The target was a phage protein from Lactobacillaceae.

Target sequence: MNIKVNDKEFELNFGIGFLRELDKVAGVDVQGISMGMALTRTLPALKGWDMLALINALYCATHADNPRPSYDDVANAVGSQTDKQIEKLFTDVLAELKKSPVVRFSVNKLTQN

Starting antibody Fv, with VH and VL each numbered sequentially: VH: QVQLQESGPGLVAPSQSLSITCTVSGFSLSYYSLNWVRQPPGKGLEWLGMITWFGSTYYNSALKSRLSISKDNSKSQVFLKMNSLHTDDTARYYCARKKYLILDYWGQGTTLTVSS VL: DIVLTQSPASLSASVGETVTITCRASGNVEFYLAWYQQKQGKSPQLLVYYINQLADGVPSRFSGSGSGTQYSLKINSLQPEDFGSYYCQHSDETSVTFGGGTKLEIK

Predicted complex (target, then binder):
Amino acid sequence: MNIKVNDKEFELNFGIGFLRELDKVAGVDVQGISMGMALTRTLPALKGWDMLALINALYCATHADNPRPSYDDVANAVGSQTDKQIEKLFTDVLAELKKSPVVRFSVNKLTQN
Amino acid sequence: QVQLQESGPGLVAPSQSLSITCTVSGFSLSYYSLNWVRQPPGKGLEWLGMITWFGSTYYNSALKSRLSISKDNSKSQVFLKMNSLHTDDTARYYCARKKYLILDYWGQGTTLTVSS
Amino acid sequence: DIVLTQSPASLSASVGETVTITCRASGNVEFYLAWYQQKQGKSPQLLVYYINQLADGVPSRFSGSGSGTQYSLKINSLQPEDFGSYYCQHSDETSVTFGGGTKLEIK
């Protein structure tokens, strides 16, 4: 999956680096960093069509791009899209997260007793 | 303070159409999805549908052919329309705000009676 | 679509008793199972979300549990204000589903 920011294409990576980036962004609410804690907030928010969760997920997924787009550039690129394009971004991100082995592993741990 | 208030006709004849308005305050419809839920007298909750903050609509599959949800962000209003009413559509109709995957704020509901 | 089956449909109990209400899902709900309380003549109120997380202001005598397709709401040491109806709920991106409800009455 790619996104276009300032007329450039950026590849998205939803692997372990994405999870580390999510922990940095979501860690503002929690003292200390815990693996998978950001995902328990981000997945329900994405499934609930939360715009900030979308922007955060897209930005965190650019962690492997060189040069990397800024957070503000990603946010502006999302904010300039039509409602149908934004809906497609949500569904595409959710589909990519389902395919990600590290995300599936983390979700399976959260659903265990 | 987050508030939701439903207003509707109260009594409608069978085969007619229902139109109910949800007026919201304390939050923006540009950031939140709005849901409609009904409850027949003495029965359980039935989800009818929702409108997302970006304007997409989703409906209970069993009722989809009769339902239409729309909104006016500038008036802070969400509208429910239901066609071809039957006496079984007699219920209390709620609007509710969806936060992520839960319905965190509800209106007090408005009662619709479908009777000849 | 997910179907939620609640049991029992109704339940009589005395103040101070402990009760358990169950909700069975027809498919995988992951975390996304919530419980609502509805007192007679009032709107539903969130009690529990993500299986076992108490909503703000909910007393600790309420607890949620479960995994797979089987979920429960437990109310320890019933109080007079706990009588009413209880609903489990699942939601995904495009739908919301409620269980059939459990009416909890004073014995």

Every structure and outcome described here was predicted by computation, and none was measured.

Round 1 made the change VL E93M in CDR-L3, and the predicted effect was neutral. The glutamate had lain against target K47, W49 and L94, forming a salt bridge with K47 and a hydrogen bond from its own backbone to W49. Methionine kept all of this except the salt bridge. Elsewhere, VH gained packing against target M51, I86 and F90, while VH S56 lost its hydrogen bond to target E87. These gains and losses may have balanced out. The starting design remained the current lead.

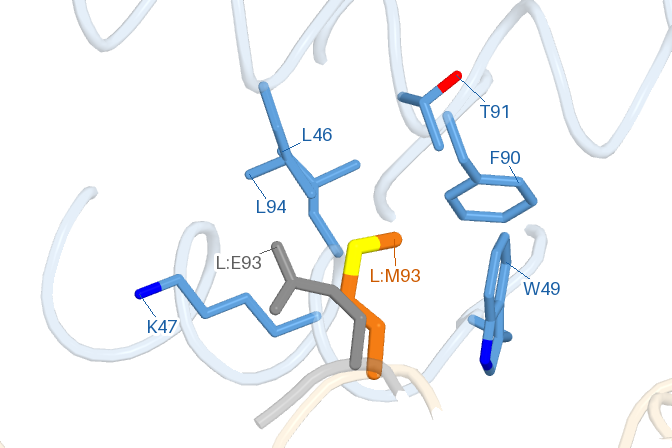
VL E93M near target K47, W49 and L94, with the old side chain in gray, the new one in orange and target residues in blue. Here and below, any dashes link polar atoms that lie close in one sampled model; some don't hold up in repeat predictions, and the text doesn't count them.

Round 2 tried VL Y32F in CDR-L1, which was predicted to boost binding. Tyrosine had rested against target P44 and K47. Phenylalanine, the same ring without the hydroxyl, kept those contacts and also reached target L43. Nearby, VL E30 now met target V107, and VL F31 met target T40. A hydroxyl is costly to bury without a hydrogen-bond partner, so removing it plausibly let the loop settle against this largely nonpolar part of the target helix. This variant became the current lead.

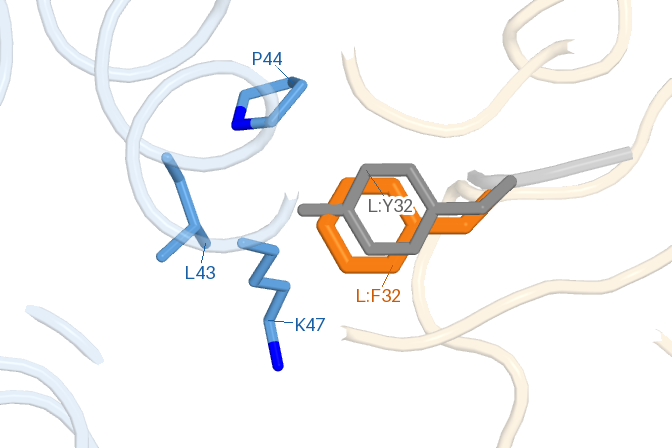
VL Y32F beside target L43, P44 and K47.

Round 3 combined VL E30S with VL Y50K, and the predicted effect was strongly negative. In the current lead, VL E30 formed a salt bridge with target K47 and touched V107, while VL Y50 in CDR-L2 lay against target P44. The variant could not be placed reliably on the target, so its contacts were unknown. Removing an acid and adding a lysine may have made the binder too positive near target K47, and it also took away a ring that covered the proline. Neither change was kept.

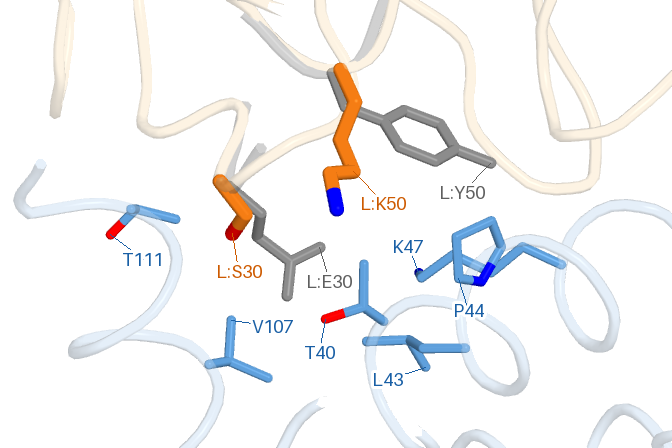
VL Y50K and VL E30S laid onto the earlier design's pose, with target T40, P44, K47 and V107.

In round 4, VH F54V and VH L101I together were expected to hurt badly. VH F54 in CDR-H2 had spread across target W49, D83 and E87, and VH L101 in CDR-H3 had fitted against target P44 and K47. No trustworthy model of the new complex emerged. Valine has far less reach than phenylalanine, and isoleucine branches closer to the backbone than leucine, so either could have spoiled the fit while remaining hydrophobic. The current lead stood.

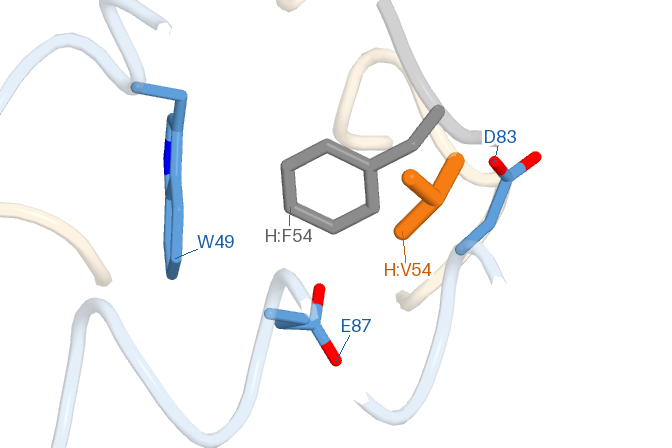
VH F54V with target W49, D83 and E87.

Round 5 paired VH F54L with VL F32K, a combination predicted to diminish binding sharply. The VH ring had contacted target W49, D83 and E87, and the VL ring target L43, P44 and K47. The variant's placement was too uncertain to show what replaced these contacts. Lysine at VL 32 would have brought a positive charge to a nonpolar patch beside target K47, which seemed a likely liability, though the smaller side chain at VH 54 could also have contributed. Both changes were dropped.

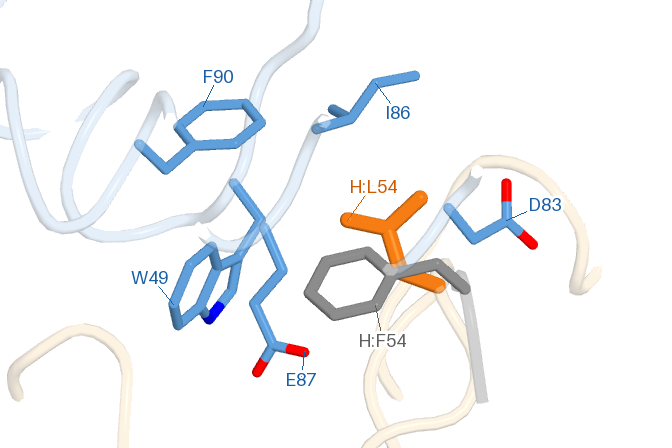
VH F54L superimposed on the earlier design's pose, among target W49, D83, I86, E87 and F90.

Round 6 introduced VH S33N along with VL E93M, and predicted binding stayed about the same. Serine in CDR-H1 had only grazed target W49, whereas the longer asparagine made a hydrogen bond to the backbone of target G48. Methionine again gave up the salt bridge to target K47 while preserving the other contacts, and it added target T91. Packing was gained at target M51 and I86, but VH W53 no longer lay against target W49, and CDR-L1 lost touch with target V107. The new hydrogen bond thus came with no net benefit, and the current lead was retained.

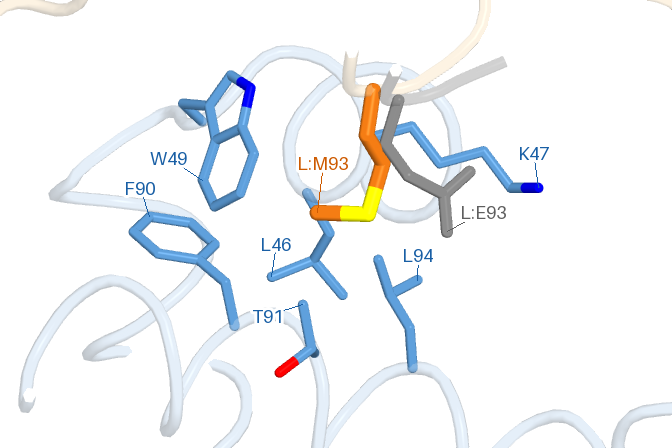
VL E93M surrounded by target K47, W49, T91 and L94.

For round 7, the changes were VH T52W and VL Y50N, and their predicted effect was strongly negative. Tryptophan touched target W49, as threonine had. Asparagine traded the tyrosine's contact with target P44 for a hydrogen bond to the backbone of target T40. Around VH 52, however, VH W53 lost its packing against target W49, and VH S56 and Y58 lost their hydrogen bonds to target E87. This suggested that the bulky indole had displaced its CDR-H2 neighbours, although its effect could not be separated from the loss of the VL ring. The variant was set aside.

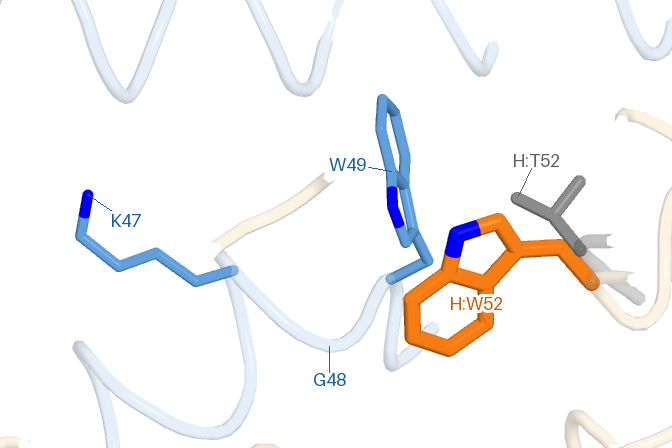
VH T52W next to target K47, G48 and W49.

Round 8 tested VH Y58L with VL F31Y, and the pair was expected to hurt greatly. VH Y58 had been hydrogen-bonded to target E87, while VL F31 had nestled among target T40, P44, V107, L110 and T111. The prediction gave no dependable arrangement for the variant. Leucine could not have made the tyrosine's hydrogen bond, and an added hydroxyl at VL 31 may have been hard to accommodate in such close, mostly nonpolar surroundings. Neither change went forward.

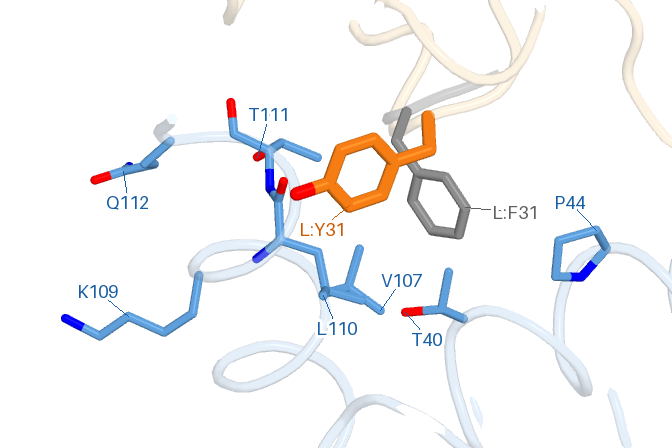
VL F31Y overlaid on the earlier design's pose, with target T40, P44, V107, L110 and T111.

Round 9 brought in VH W53Q and VH Y100H, which together were expected to help. Tryptophan had contacted target W49 and M51 and hydrogen-bonded to the W49 backbone. Glutamine gave up M51 but kept the W49 interactions and also bonded to the backbone of target G48. Histidine preserved the tyrosine's packing against target P44 and A45, and turned a simple contact with target D50 into a hydrogen bond. VH F54 also reached target I86 and F90, although VH Y58 lost its bond to target E87 and VL F31 its contact with target V107. Smaller polar side chains seemed to suit the backbone and acid of this target loop, but neither could be credited alone. Both entered the current lead.

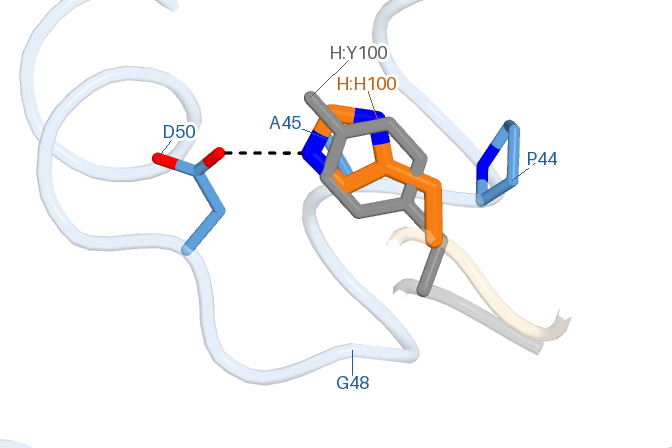
VH Y100H with target P44, A45, G48 and D50.

In round 10, VH L101I and VL Y50W were predicted to diminish binding. Isoleucine met target P44 and K47 just as leucine had, and tryptophan extended the tyrosine's footprint from target P44 to T40 and R41. Meanwhile, VL E30 lost its salt bridge to target K47. The altered shapes may have shifted the fit around the helix enough to outweigh the broader contact. The current lead stayed as it was.

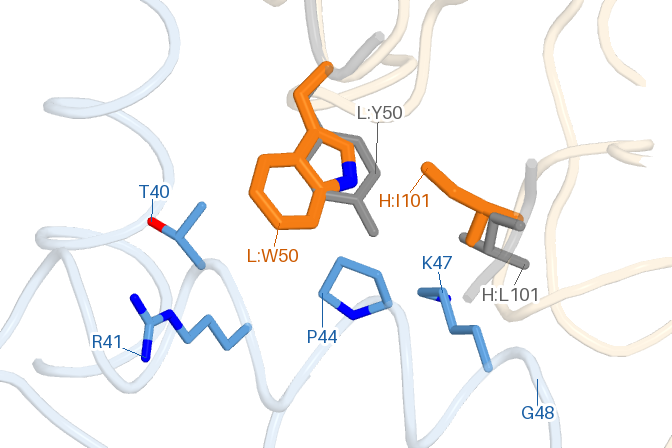
VH L101I and VL Y50W alongside target T40, R41, P44 and K47.

Round 11 made the changes VH S56N and VL I51N, with an essentially neutral predicted effect. Asparagine at VH 56 took over the serine's hydrogen bond to target E87. VL I51 had only brushed target L110, T111 and N113, and its replacement made no persistent contact. VL F31 and S67 picked up target T111, while the salt bridge from VL E30 to target K47 disappeared again, which made that loss a doubtful sole explanation for round 10. These changes were not carried forward.

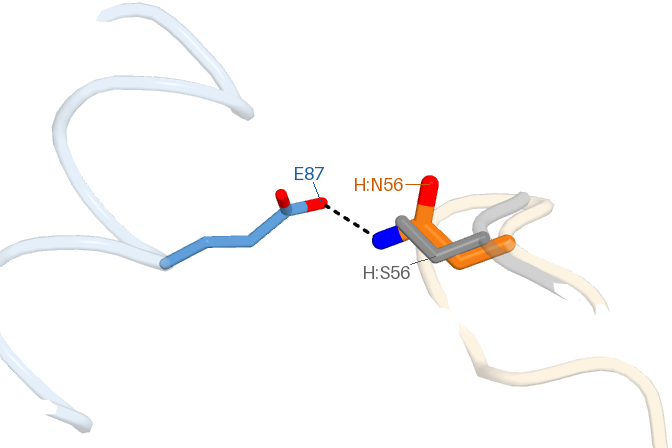
VH S56N beside target E87.

Round 12 tried VL E93I alone, and it was expected to hurt severely. Isoleucine retained the packing against target K47, W49 and L94 and the backbone hydrogen bond to W49. The salt bridge with target K47 passed to VL D92, and VH Q53 lost its bond to the target G48 backbone. These contacts did not readily explain so large a drop, particularly as uncharged methionine had been tolerated here in earlier designs. Possibly the position needed a long, flexible side chain and accommodated branching near the backbone poorly. The current lead kept its glutamate.

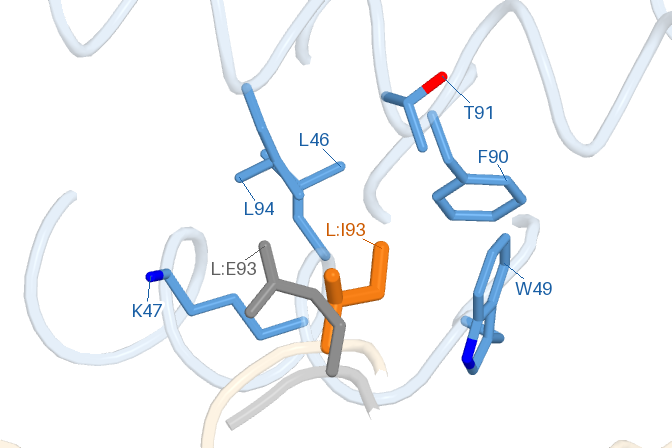
VL E93I near target K47, W49 and L94.

The change in round 13 was VL F31M, and its predicted effect was negative. Phenylalanine had contacted target T40, L43, P44 and L110, whereas methionine held only T40 and P44. The broad, rigid ring apparently bridged leucines from separate helical stretches of the target in a way that a slender chain did not. Phenylalanine stayed.

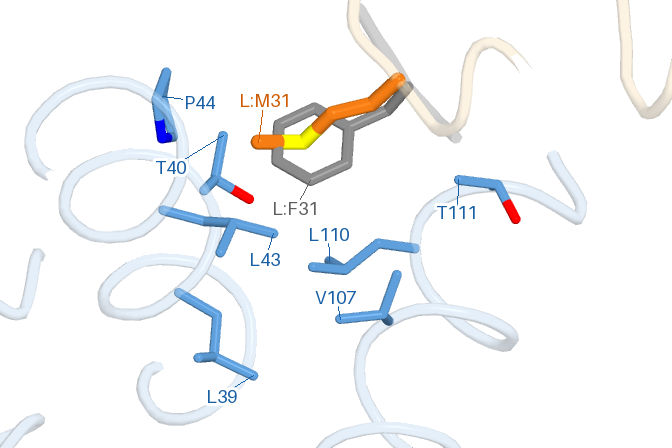
VL F31M among target T40, L43, P44 and L110.

Round 14 joined VH L101F to VL F31H, and this was predicted to diminish binding greatly. Leucine had sat against target P44 and K47, and phenylalanine against target T40, L43, P44 and L110. With no convincing placement of the variant, new contacts could not be assigned. A ring at VH 101 may have crowded the helix, and polar histidine was probably a poor partner for the target's leucines. The pair was discarded.

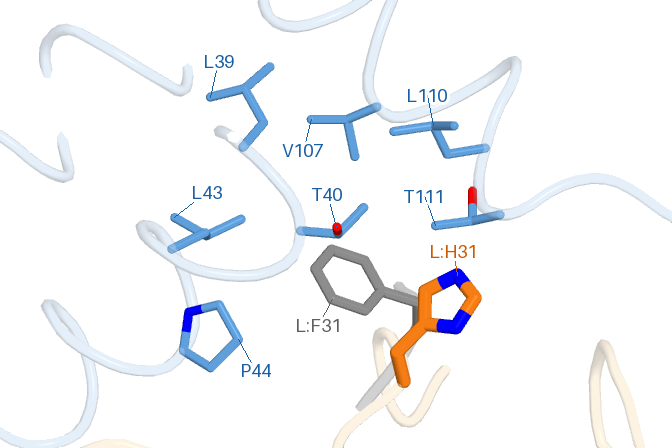
VL F31H with target T40, L43, P44 and L110.

Round 15 combined VH T52I and VH Y58F, and the predicted effect was positive. Isoleucine kept the threonine's contact with target W49 and also reached target E87. VH Y58, no longer bonded to target E87 since round 9, had merely skimmed W49, and phenylalanine there had no stable contact. VL E93 lost touch with target L94. Modestly greater nonpolar bulk beside target W49 offered a plausible explanation, but the changes were not tested separately. Both were adopted.

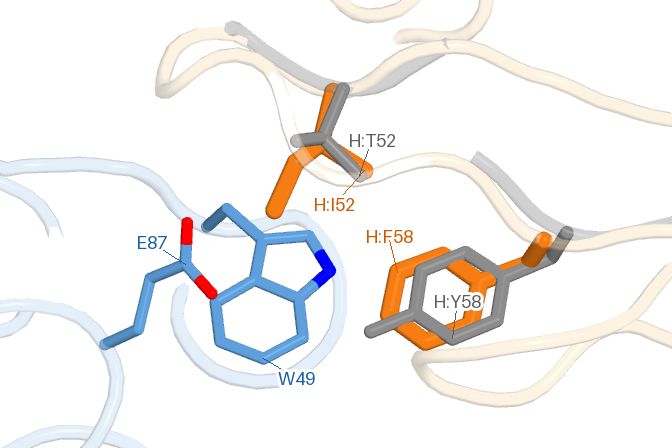
VH T52I and VH Y58F with target W49 and E87.

That variant was the best design overall. It carried VH T52I, W53Q, Y58F and Y100H together with VL Y32F. Its interface was modelled with confidence, and the combined predicted effect relative to the start was strongly positive.

Final sequence: VH: QVQLQESGPGLVAPSQSLSITCTVSGFSLSYYSLNWVRQPPGKGLEWLGMIIQFGSTFYNSALKSRLSISKDNSKSQVFLKMNSLHTDDTARYYCARKKHLILDYWGQGTTLTVSS VL: DIVLTQSPASLSASVGETVTITCRASGNVEFFLAWYQQKQGKSPQLLVYYINQLADGVPSRFSGSGSGTQYSLKINSLQPEDFGSYYCQHSDETSVTFGGGTKLEIK

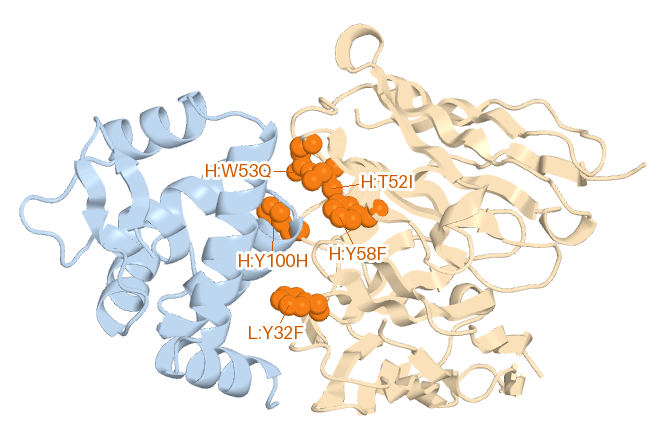
The whole final complex, with the target in pale blue, the binder in pale orange and side chains that differ from the start as orange spheres.

Taken together, the predictions favored a binder that covered the target helix around L43 and P44 with well-fitted hydrophobic side chains: phenylalanine at VL 31 and 32, tyrosine at VL 50 and leucine at VH 101. Glutamates at VL 30 and 93 paired with target K47, although methionine was tolerated at VL 93. Along the target's G48 to D50 stretch, the favored partners were hydrogen-bonding ones, namely glutamine at VH 53, histidine at VH 100 and the backbone of VL 93. Isoleucine at VH 52 and phenylalanine at VH 54 covered target W49 and the helix from D83 to F90, with serine or asparagine at VH 56 bonding to target E87.

The clearest things to avoid, each tested alone, were isoleucine at VL 93 and methionine at VL 31. Paired changes argued more tentatively against polar rings at VL 31, lysine at VL 32, serine at VL 30, replacing VL Y50, shrinking VH F54, reshaping VH L101 and placing tryptophan at VH 52. Extra contacts alone did not ensure better predicted binding, which tended to improve when a side chain suited its own patch and left the main packing of its neighbours intact.